The surface this nanobody covers is mostly helical, with small and hydrophobic side chains set among charged and polar ones. It belongs to a transcriptional regulator from Devosiaceae, or possibly one domain of it.

Target sequence: MTPDFTPPELDQLLHQPTRTRIVAYLAARQEASFSELKRVLQLSDGNLKSHLQKLENAAYLQSHQLGGDGRPQSIYRLSKKGHAALVDYVKQLQVLMPTADLASEQHLSRPLAPKPTN

Starting nanobody: DVQLVESGGGLVQPGGSLRLSCAASGRSIIYDVNGWFRQAPGKAREFVVAILLGVTFNDAVSLEGRFTISRDNAKNTVYLQINSLRPEDTAVYYCASKSLYGSLTVDSAEPYQYWGQGTLVTVSS

Structure prediction before any mutation:
């Protein structure tokens, strides 16, 4: 008899759709500016700033300023801690909710293709 | 292990639209990185779009937003919608998938572990 898996609690910082999306984007793109994250994720300034502060306070992100013309840009990247946390979080989701869609936007698309025979 | 099968390719006129499907079997791919690549005759395979955890990645400048990835999780199927087709879009289109446990790079082919056989899209001029 195989005992039921009883995982630790899901990472509370990553168990939030906006923060998941920020971390996933940075994992794939290496770095991104505040403006790029805002544009790609379609967030308001305040919403994005709040989430970035929480992630940075937990050391999941690192930031640095790229200035020199008097208009500094905040550039964000995923730390090694943040990357490991993302991988562990997704691993736990695959165990707990193998059919769940983290972004859920994909459920809004209905396929127009014929019934799958392929 | 994952098997991927593309369908939906064909001959279309310039300005037309086409929807490609990539049906996955073997296991769920909804937590994988799912991507579309294409290869024109005599050219290297190039990145088109990918999706990771609900975030989409594309080369919006060169593709001008004409390519959209989506997913039907219940059918374990990934789609590529191609709009405003041009003759230079003629290529074999491949879907690809990889797990999150290695590199999370989405826009190069080498880290992708599973590939479909490809489906040909021909845009007649």
């Amino acid at each position: 008899m195989t005992p039921d898996f009883t995982p630790p609690e899901l990472d509370q910082l990553l168990h939030q759709p906006t923060r998941t999306r920020i971390v996933a984007y940075l994992a794939a793109r290496q770095e991104a500016s505040f403006s790029e994250l805002k544009r790609v994720l379609q967030l308001s300034d305040g919403n994005l700033k709040s989430h970035l502060q929480k992630l940075e306070n937990a050391a999941y992100l690192q930031s640095h300023q790229l200035g020199g013309d008097g208009r500094p840009q905040s550039i964000y990247r995923l730390s090694k801690k943040g990357h490991a946390a993302l991988v562990d979080y997704v691993k736990q989701l695959q165990v707990l909710m193998p059919t769940a869609d983290l972004a859920s936007e994909q459920h809004l698309s209905r396929p127009l293709a014929p019934k799958p025979t392929n | 292990d994952v098997q991927l099968v593309e369908s939906g390719g064909g001959l279309v006129q310039p300005g037309g639209s086409l929807r490609l499907s990539c049906a996955a079997s073997g296991r769920s791919i909804i937590y994988d990185v799912n991507g579309w690549f294409r290869q024109a005759p005599g050219k290297a395979r190039e990145f088109v779009v990918a999706i990771l955890l609900g975030v989409t990645f594309n080369d919006a400048v060169s593709l001008e937003g004409r390519f959209t990835i989506s997913r039907d999780n219940a059918k374990n199927t990934v789609y590529l919608q191609i709009n405003s087709l041009r003759p230079e879009d003629t290529a074999v289109y491949y879907c690809a998938s990889k797990s999150l446990y290695g590199s999370l790079t989405v826009d190069s082919a080498e880290p992708y572990q599973y590939w479909g056989q490809g489906t040909l899209v021909t845009v007649s001029s």

All structures and outcomes here are computed predictions, untested by experiment. Numbering runs sequentially along each chain.

Initially, the binder's CDR1 loop lies near target Val90 and Leu93, CDR2 covers Ala24 and Tyr25, and CDR3 reaches from Ala28 to Val87. Each step is compared with the parent, the best design so far.

The first step puts proline in place of binder Thr105, a CDR3 residue that grazes target Ala28 and Gln30. The modelled interaction gets stronger, and this variant becomes the parent. Proline makes the same light contacts, but the binder shifts, bringing its Leu100 against target Leu86 while losing contacts with Met97 and His83. Proline may help by restricting the loop's shape.

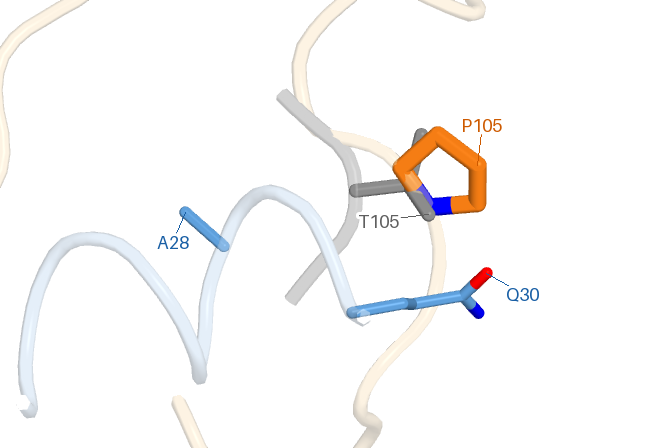
Proline in place of Thr105 near target Ala28 and Gln30, with the old side chain gray, the new one orange and target residues blue. Each close-up shows one of several predicted models, with close polar atoms joined by dashes; some don't hold up in repeat predictions, and the text doesn't count them.

Next come tryptophan in place of Tyr31 and alanine in place of Val106. The tyrosine rests against target Val90, Leu93 and Gln94, the valine against Ala28. This design ranks lower, so the parent stays. Tryptophan keeps those neighbours and adds target Leu102, while alanine makes no lasting contact. Either the added bulk or the lost packing could be responsible.

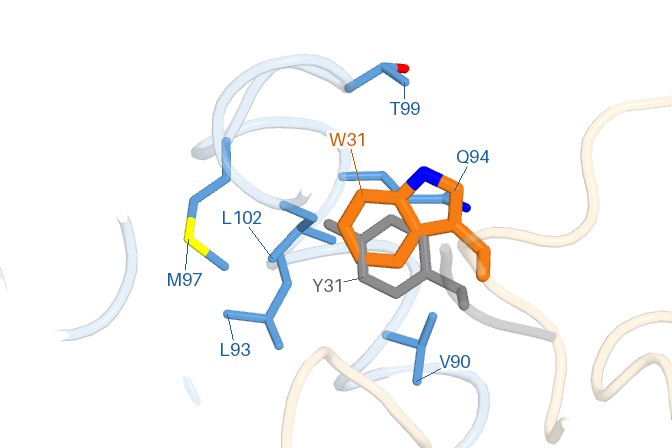
Tryptophan in place of Tyr31, beside target Val90, Leu93, Gln94 and Leu102.

The third step combines arginine in place of Ile51, isoleucine in place of Leu100, threonine in place of Pro105 and methionine in place of Val106. Ile51 has no regular target partner, Leu100 meets target Leu86 and Val90, and the other two lie by Ala28. Computed binding goes down sharply, and the set is dropped. The complex cannot be modelled reliably, so contacts offer no explanation.

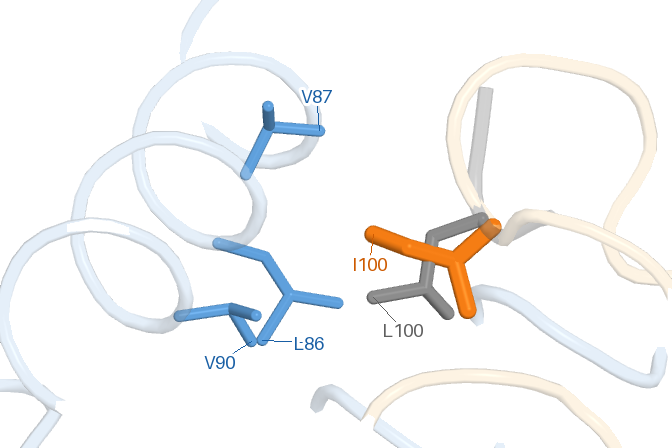
Isoleucine in place of Leu100, overlaid on the parent's pose near target Leu86, Val87 and Val90.

The fourth step puts phenylalanine in place of Leu52, isoleucine in place of Phe57, arginine in place of Gly102 and aspartate in place of Ser103. Leu52 touches target Ala24, Phe57 covers Tyr25, Ala28 and Arg29, Gly102 skims His83, and Ser103 has no stable contact. Predicted affinity increases, and all four mutations are kept. Phe52 spans target Ala24 and Leu86, Ile57 retains its predecessor's partners, Asp103 meets His83, and Arg102 stays free. Fuller hydrophobic packing and a polar partner for histidine are plausible contributors, though neither is isolated.

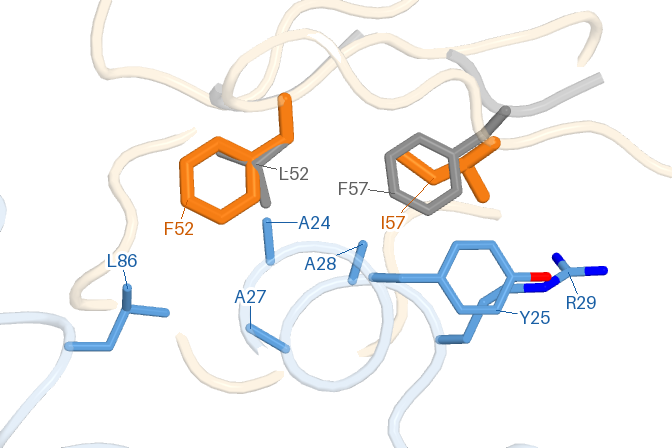
Isoleucine in place of Phe57 and phenylalanine in place of Leu52, with target Ala24, Tyr25, Ala28, Arg29 and Leu86.

Glycine in place of Asp103 then removes the side chain lying against target His83. The modelled interaction weakens, and aspartate stays. Glycine only brushes the histidine, and binder Asp107 loses its salt bridge to target Arg29. Aspartate may both supply a contact and steady the loop.

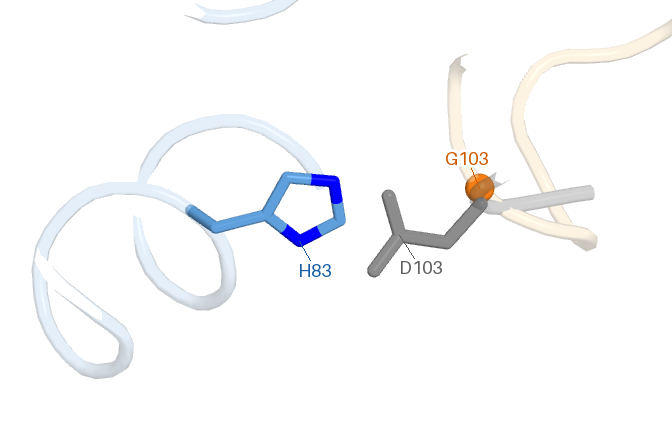
Glycine in place of Asp103, beside target His83.

Valine in place of Leu100 shortens a side chain that touches target Leu86, Val87 and Val90. The ranking hardly moves, and leucine is retained. Valine keeps only the Val90 contact, suggesting that leucine's full reach is dispensable here.

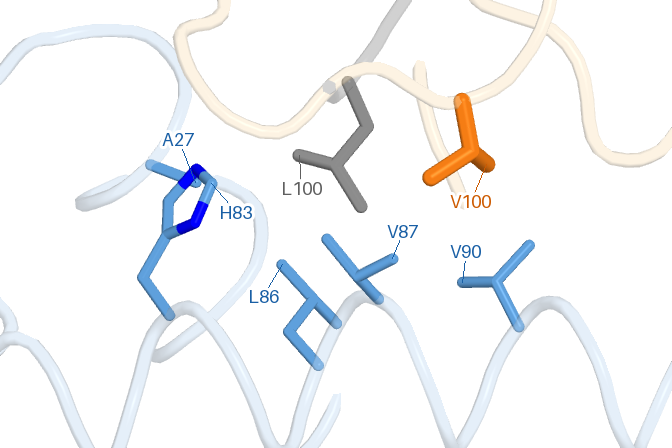
Valine in place of Leu100, with target Leu86, Val87 and Val90.

The seventh step pairs serine in place of Ile29, which has no consistent target contact, with isoleucine in place of Leu104, which grazes target Gln30. Predicted affinity decreases greatly, and neither is kept. Ser29 hydrogen-bonds to target Gln94 and Ile104 skims Ala27 and His83, but binder Tyr31 loses its hydrogen bond to the target's Met97 backbone. Ile29 might support CDR1 from within, a role serine would fill poorly.

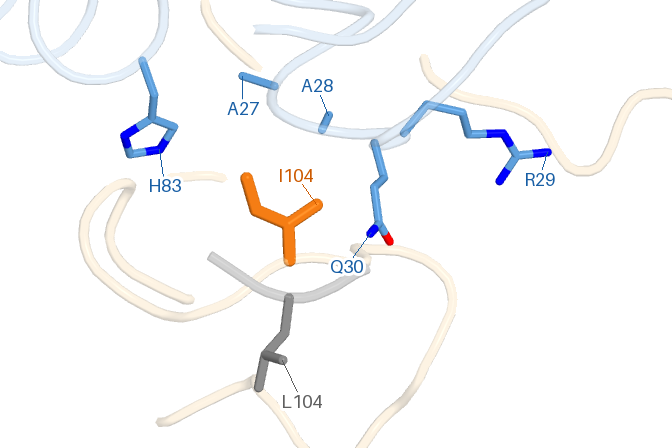
Isoleucine in place of Leu104, near target Ala27, Gln30 and His83.

Isoleucine in place of Leu104 returns, now with threonine in place of Ser28. The leucine lies near target Gln30, the serine against Thr99. Computed binding is essentially unchanged, and the parent stays. Thr28 lightly touches target Thr99 and Ala100, while Ile104 finds no lasting partner. This points to Ser29 as the likelier cause of the previous loss.

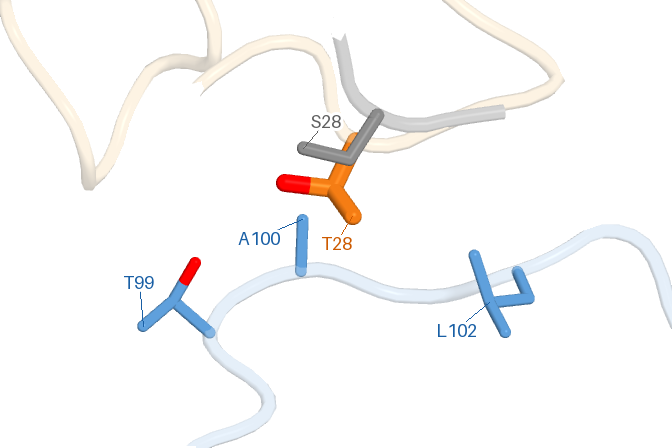
Threonine in place of Ser28, near target Thr99, Ala100 and Leu102.

Arginine in place of Tyr101 exchanges a ring resting on target Val87 and Lys91 for a flexible, charged chain. The variant ranks about level with the parent and is set aside. Arginine just reaches target His83; binder Tyr31 gains packing against Met97, and Leu100 leaves Val90. These changes may cancel out.

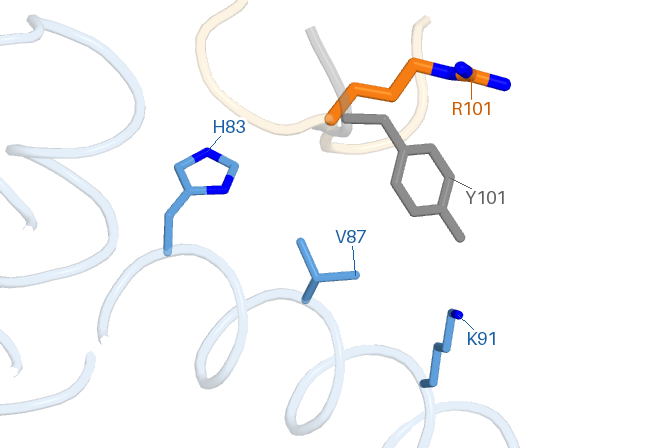
Arginine in place of Tyr101, with target His83, Val87 and Lys91.

The tenth step joins valine in place of Leu100 with proline in place of Arg102. The leucine contacts target Leu86, Val87 and Val90, whereas the arginine has no settled partner. Predicted affinity holds about steady, and the parent is retained. Valine touches Leu86, proline stays clear of the target, and binder Leu53 gains target Thr20. Both positions appear tolerant in this parent.

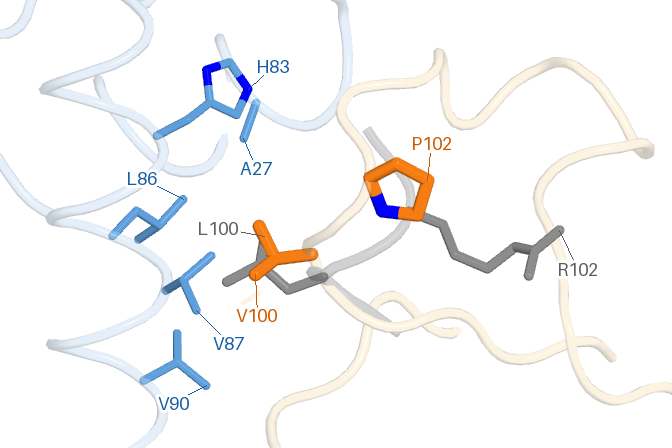
Valine in place of Leu100 and proline in place of Arg102, near target His83, Leu86, Val87 and Val90.

Glutamine in place of Asn58 comes next, with leucine in place of Asp103. The asparagine's backbone hydrogen-bonds to target Arg29, and the aspartate meets His83. Computed binding goes down, so both are discarded. Both contacts survive, though the binder shifts and its Leu100 loses target Val90. As with glycine, the result fits a preference for aspartate beside His83, but glutamine could also contribute.

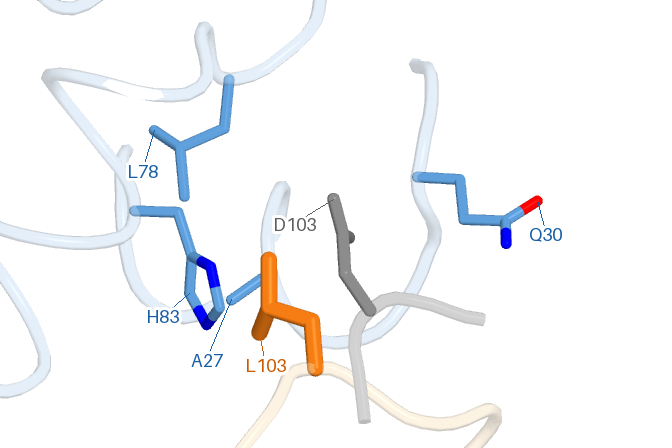
Leucine in place of Asp103, among target Ala27, Gln30, Leu78 and His83.

The twelfth step combines arginine in place of Tyr101 with isoleucine in place of Leu104. The tyrosine lies on target Val87 and Lys91, and the leucine brushes Gln30. This design ranks higher and becomes the parent. Arg101 forms a backbone hydrogen bond with target His83, while Ile104 and Leu100 settle against that histidine. Binder Arg102 gains a salt bridge to target Asp88. In exchange, Leu100 leaves target Val87 and Val90, and Asn58 loses its bond to Arg29. Neither mutation brought a gain earlier, so they probably cooperate to reseat CDR3.

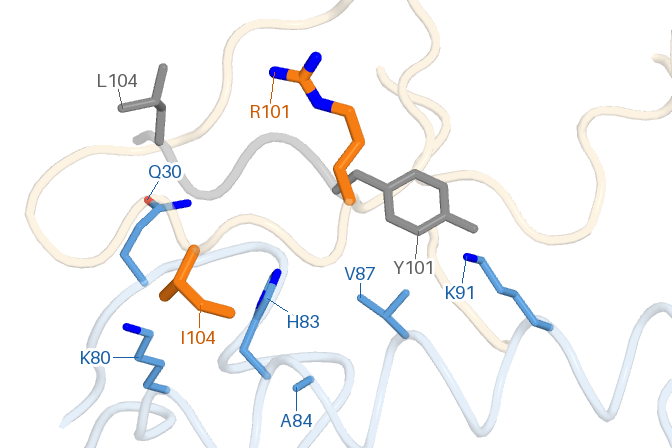
Arginine in place of Tyr101 and isoleucine in place of Leu104, with target Gln30, His83, Val87 and Lys91.

Valine in place of Arg101 and phenylalanine in place of Arg102 follow. The first arginine bonds to target His83; the second lies along Ala84 and Val87 and pairs with Asp88. The modelled interaction gets weaker, and both arginines stay. Valine holds no contact, and phenylalanine merely skims His83. Losing the salt bridge is a likely cost, although the two mutations are not separated.

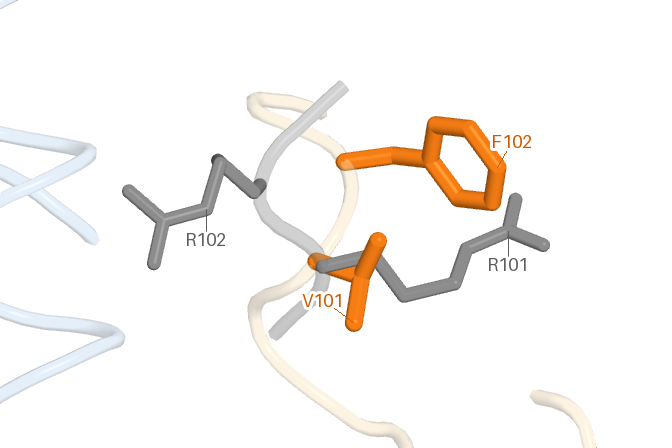
Phenylalanine in place of Arg102 and valine in place of Arg101, with no target residue near enough to draw.

Another step puts methionine in place of Leu53, aspartate in place of Val55, tyrosine in place of Asp59 and isoleucine in place of Arg102. Leu53 contacts target Ala24, Val55 meets Arg21 and Tyr25, Asp59 grazes Arg29, and Arg102 engages Ala84, Val87 and Asp88. The variant ranks far lower and is dropped. No dependable arrangement emerges, so the cause is uncertain; putting charge into a packed site and removing a salt bridge are both candidates.

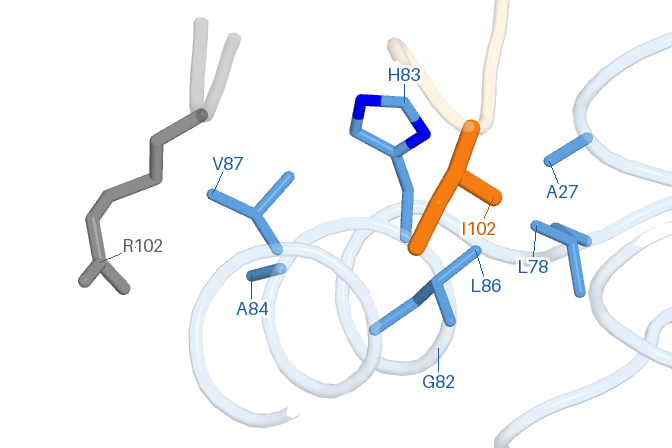
Isoleucine in place of Arg102, overlaid on the parent's pose near target His83, Ala84 and Val87.

The fifteenth step brings tryptophan in place of Tyr31, serine in place of Phe52, alanine in place of Gly54 and leucine in place of Ile104. Tyr31 covers target Val90, Leu93 and Gln94, Phe52 meets Ala24, Gly54 brushes Glu105, and Ile104 touches His83. Predicted affinity decreases steeply, and the parent stays. The binder's placement is too uncertain to interpret, but disturbing all three loops at once may remove too much support.

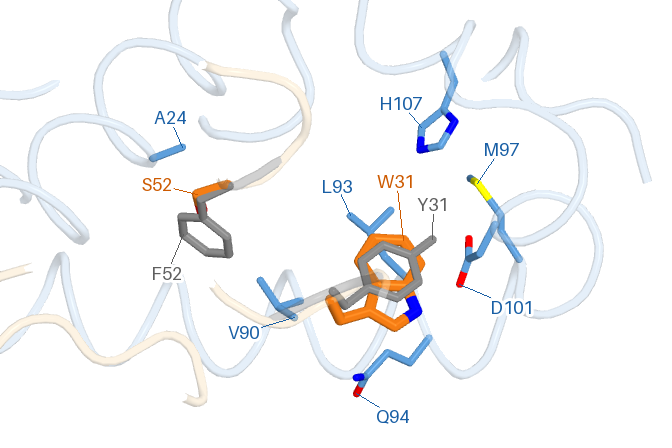
Tryptophan in place of Tyr31 and serine in place of Phe52, overlaid on the parent's pose near target Ala24, Val90, Leu93 and Gln94.

The best design is therefore that of the twelfth step, which ranks far higher than the start and has a confidently predicted interface. It carries Phe52, Ile57, Arg101, Arg102, Asp103, Ile104 and Pro105.

Final nanobody: DVQLVESGGGLVQPGGSLRLSCAASGRSIIYDVNGWFRQAPGKAREFVVAIFLGVTINDAVSLEGRFTISRDNAKNTVYLQINSLRPEDTAVYYCASKSLRRDIPVDSAEPYQYWGQGTLVTVSS

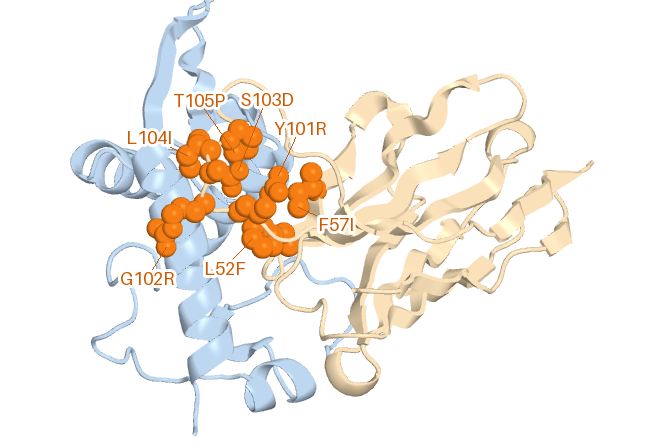
The final complex, with the target pale blue, the binder pale orange and side chains that differ from the start as orange spheres.

For this target, the predictions favor hydrophobic coverage of the helices, supported by well-placed polar contacts. Binder Tyr31 lies on target Val90, Leu93 and Gln94, while the nonpolar Phe52, Leu53, Val55 and Ile57 cover the helix bearing Ala24, Tyr25 and Ala28. In CDR3, they favor Arg101 and Ile104 together around target His83, an aliphatic residue at 100, Arg102 within reach of target Asp88, aspartate at 103 and proline at 105.

They disfavor glycine at 103 and replacing both arginines with hydrophobic residues. Tryptophan at 31, leucine at 103 and polar residues at 29, 52 or 55 also warrant caution, although each appears only alongside other mutations.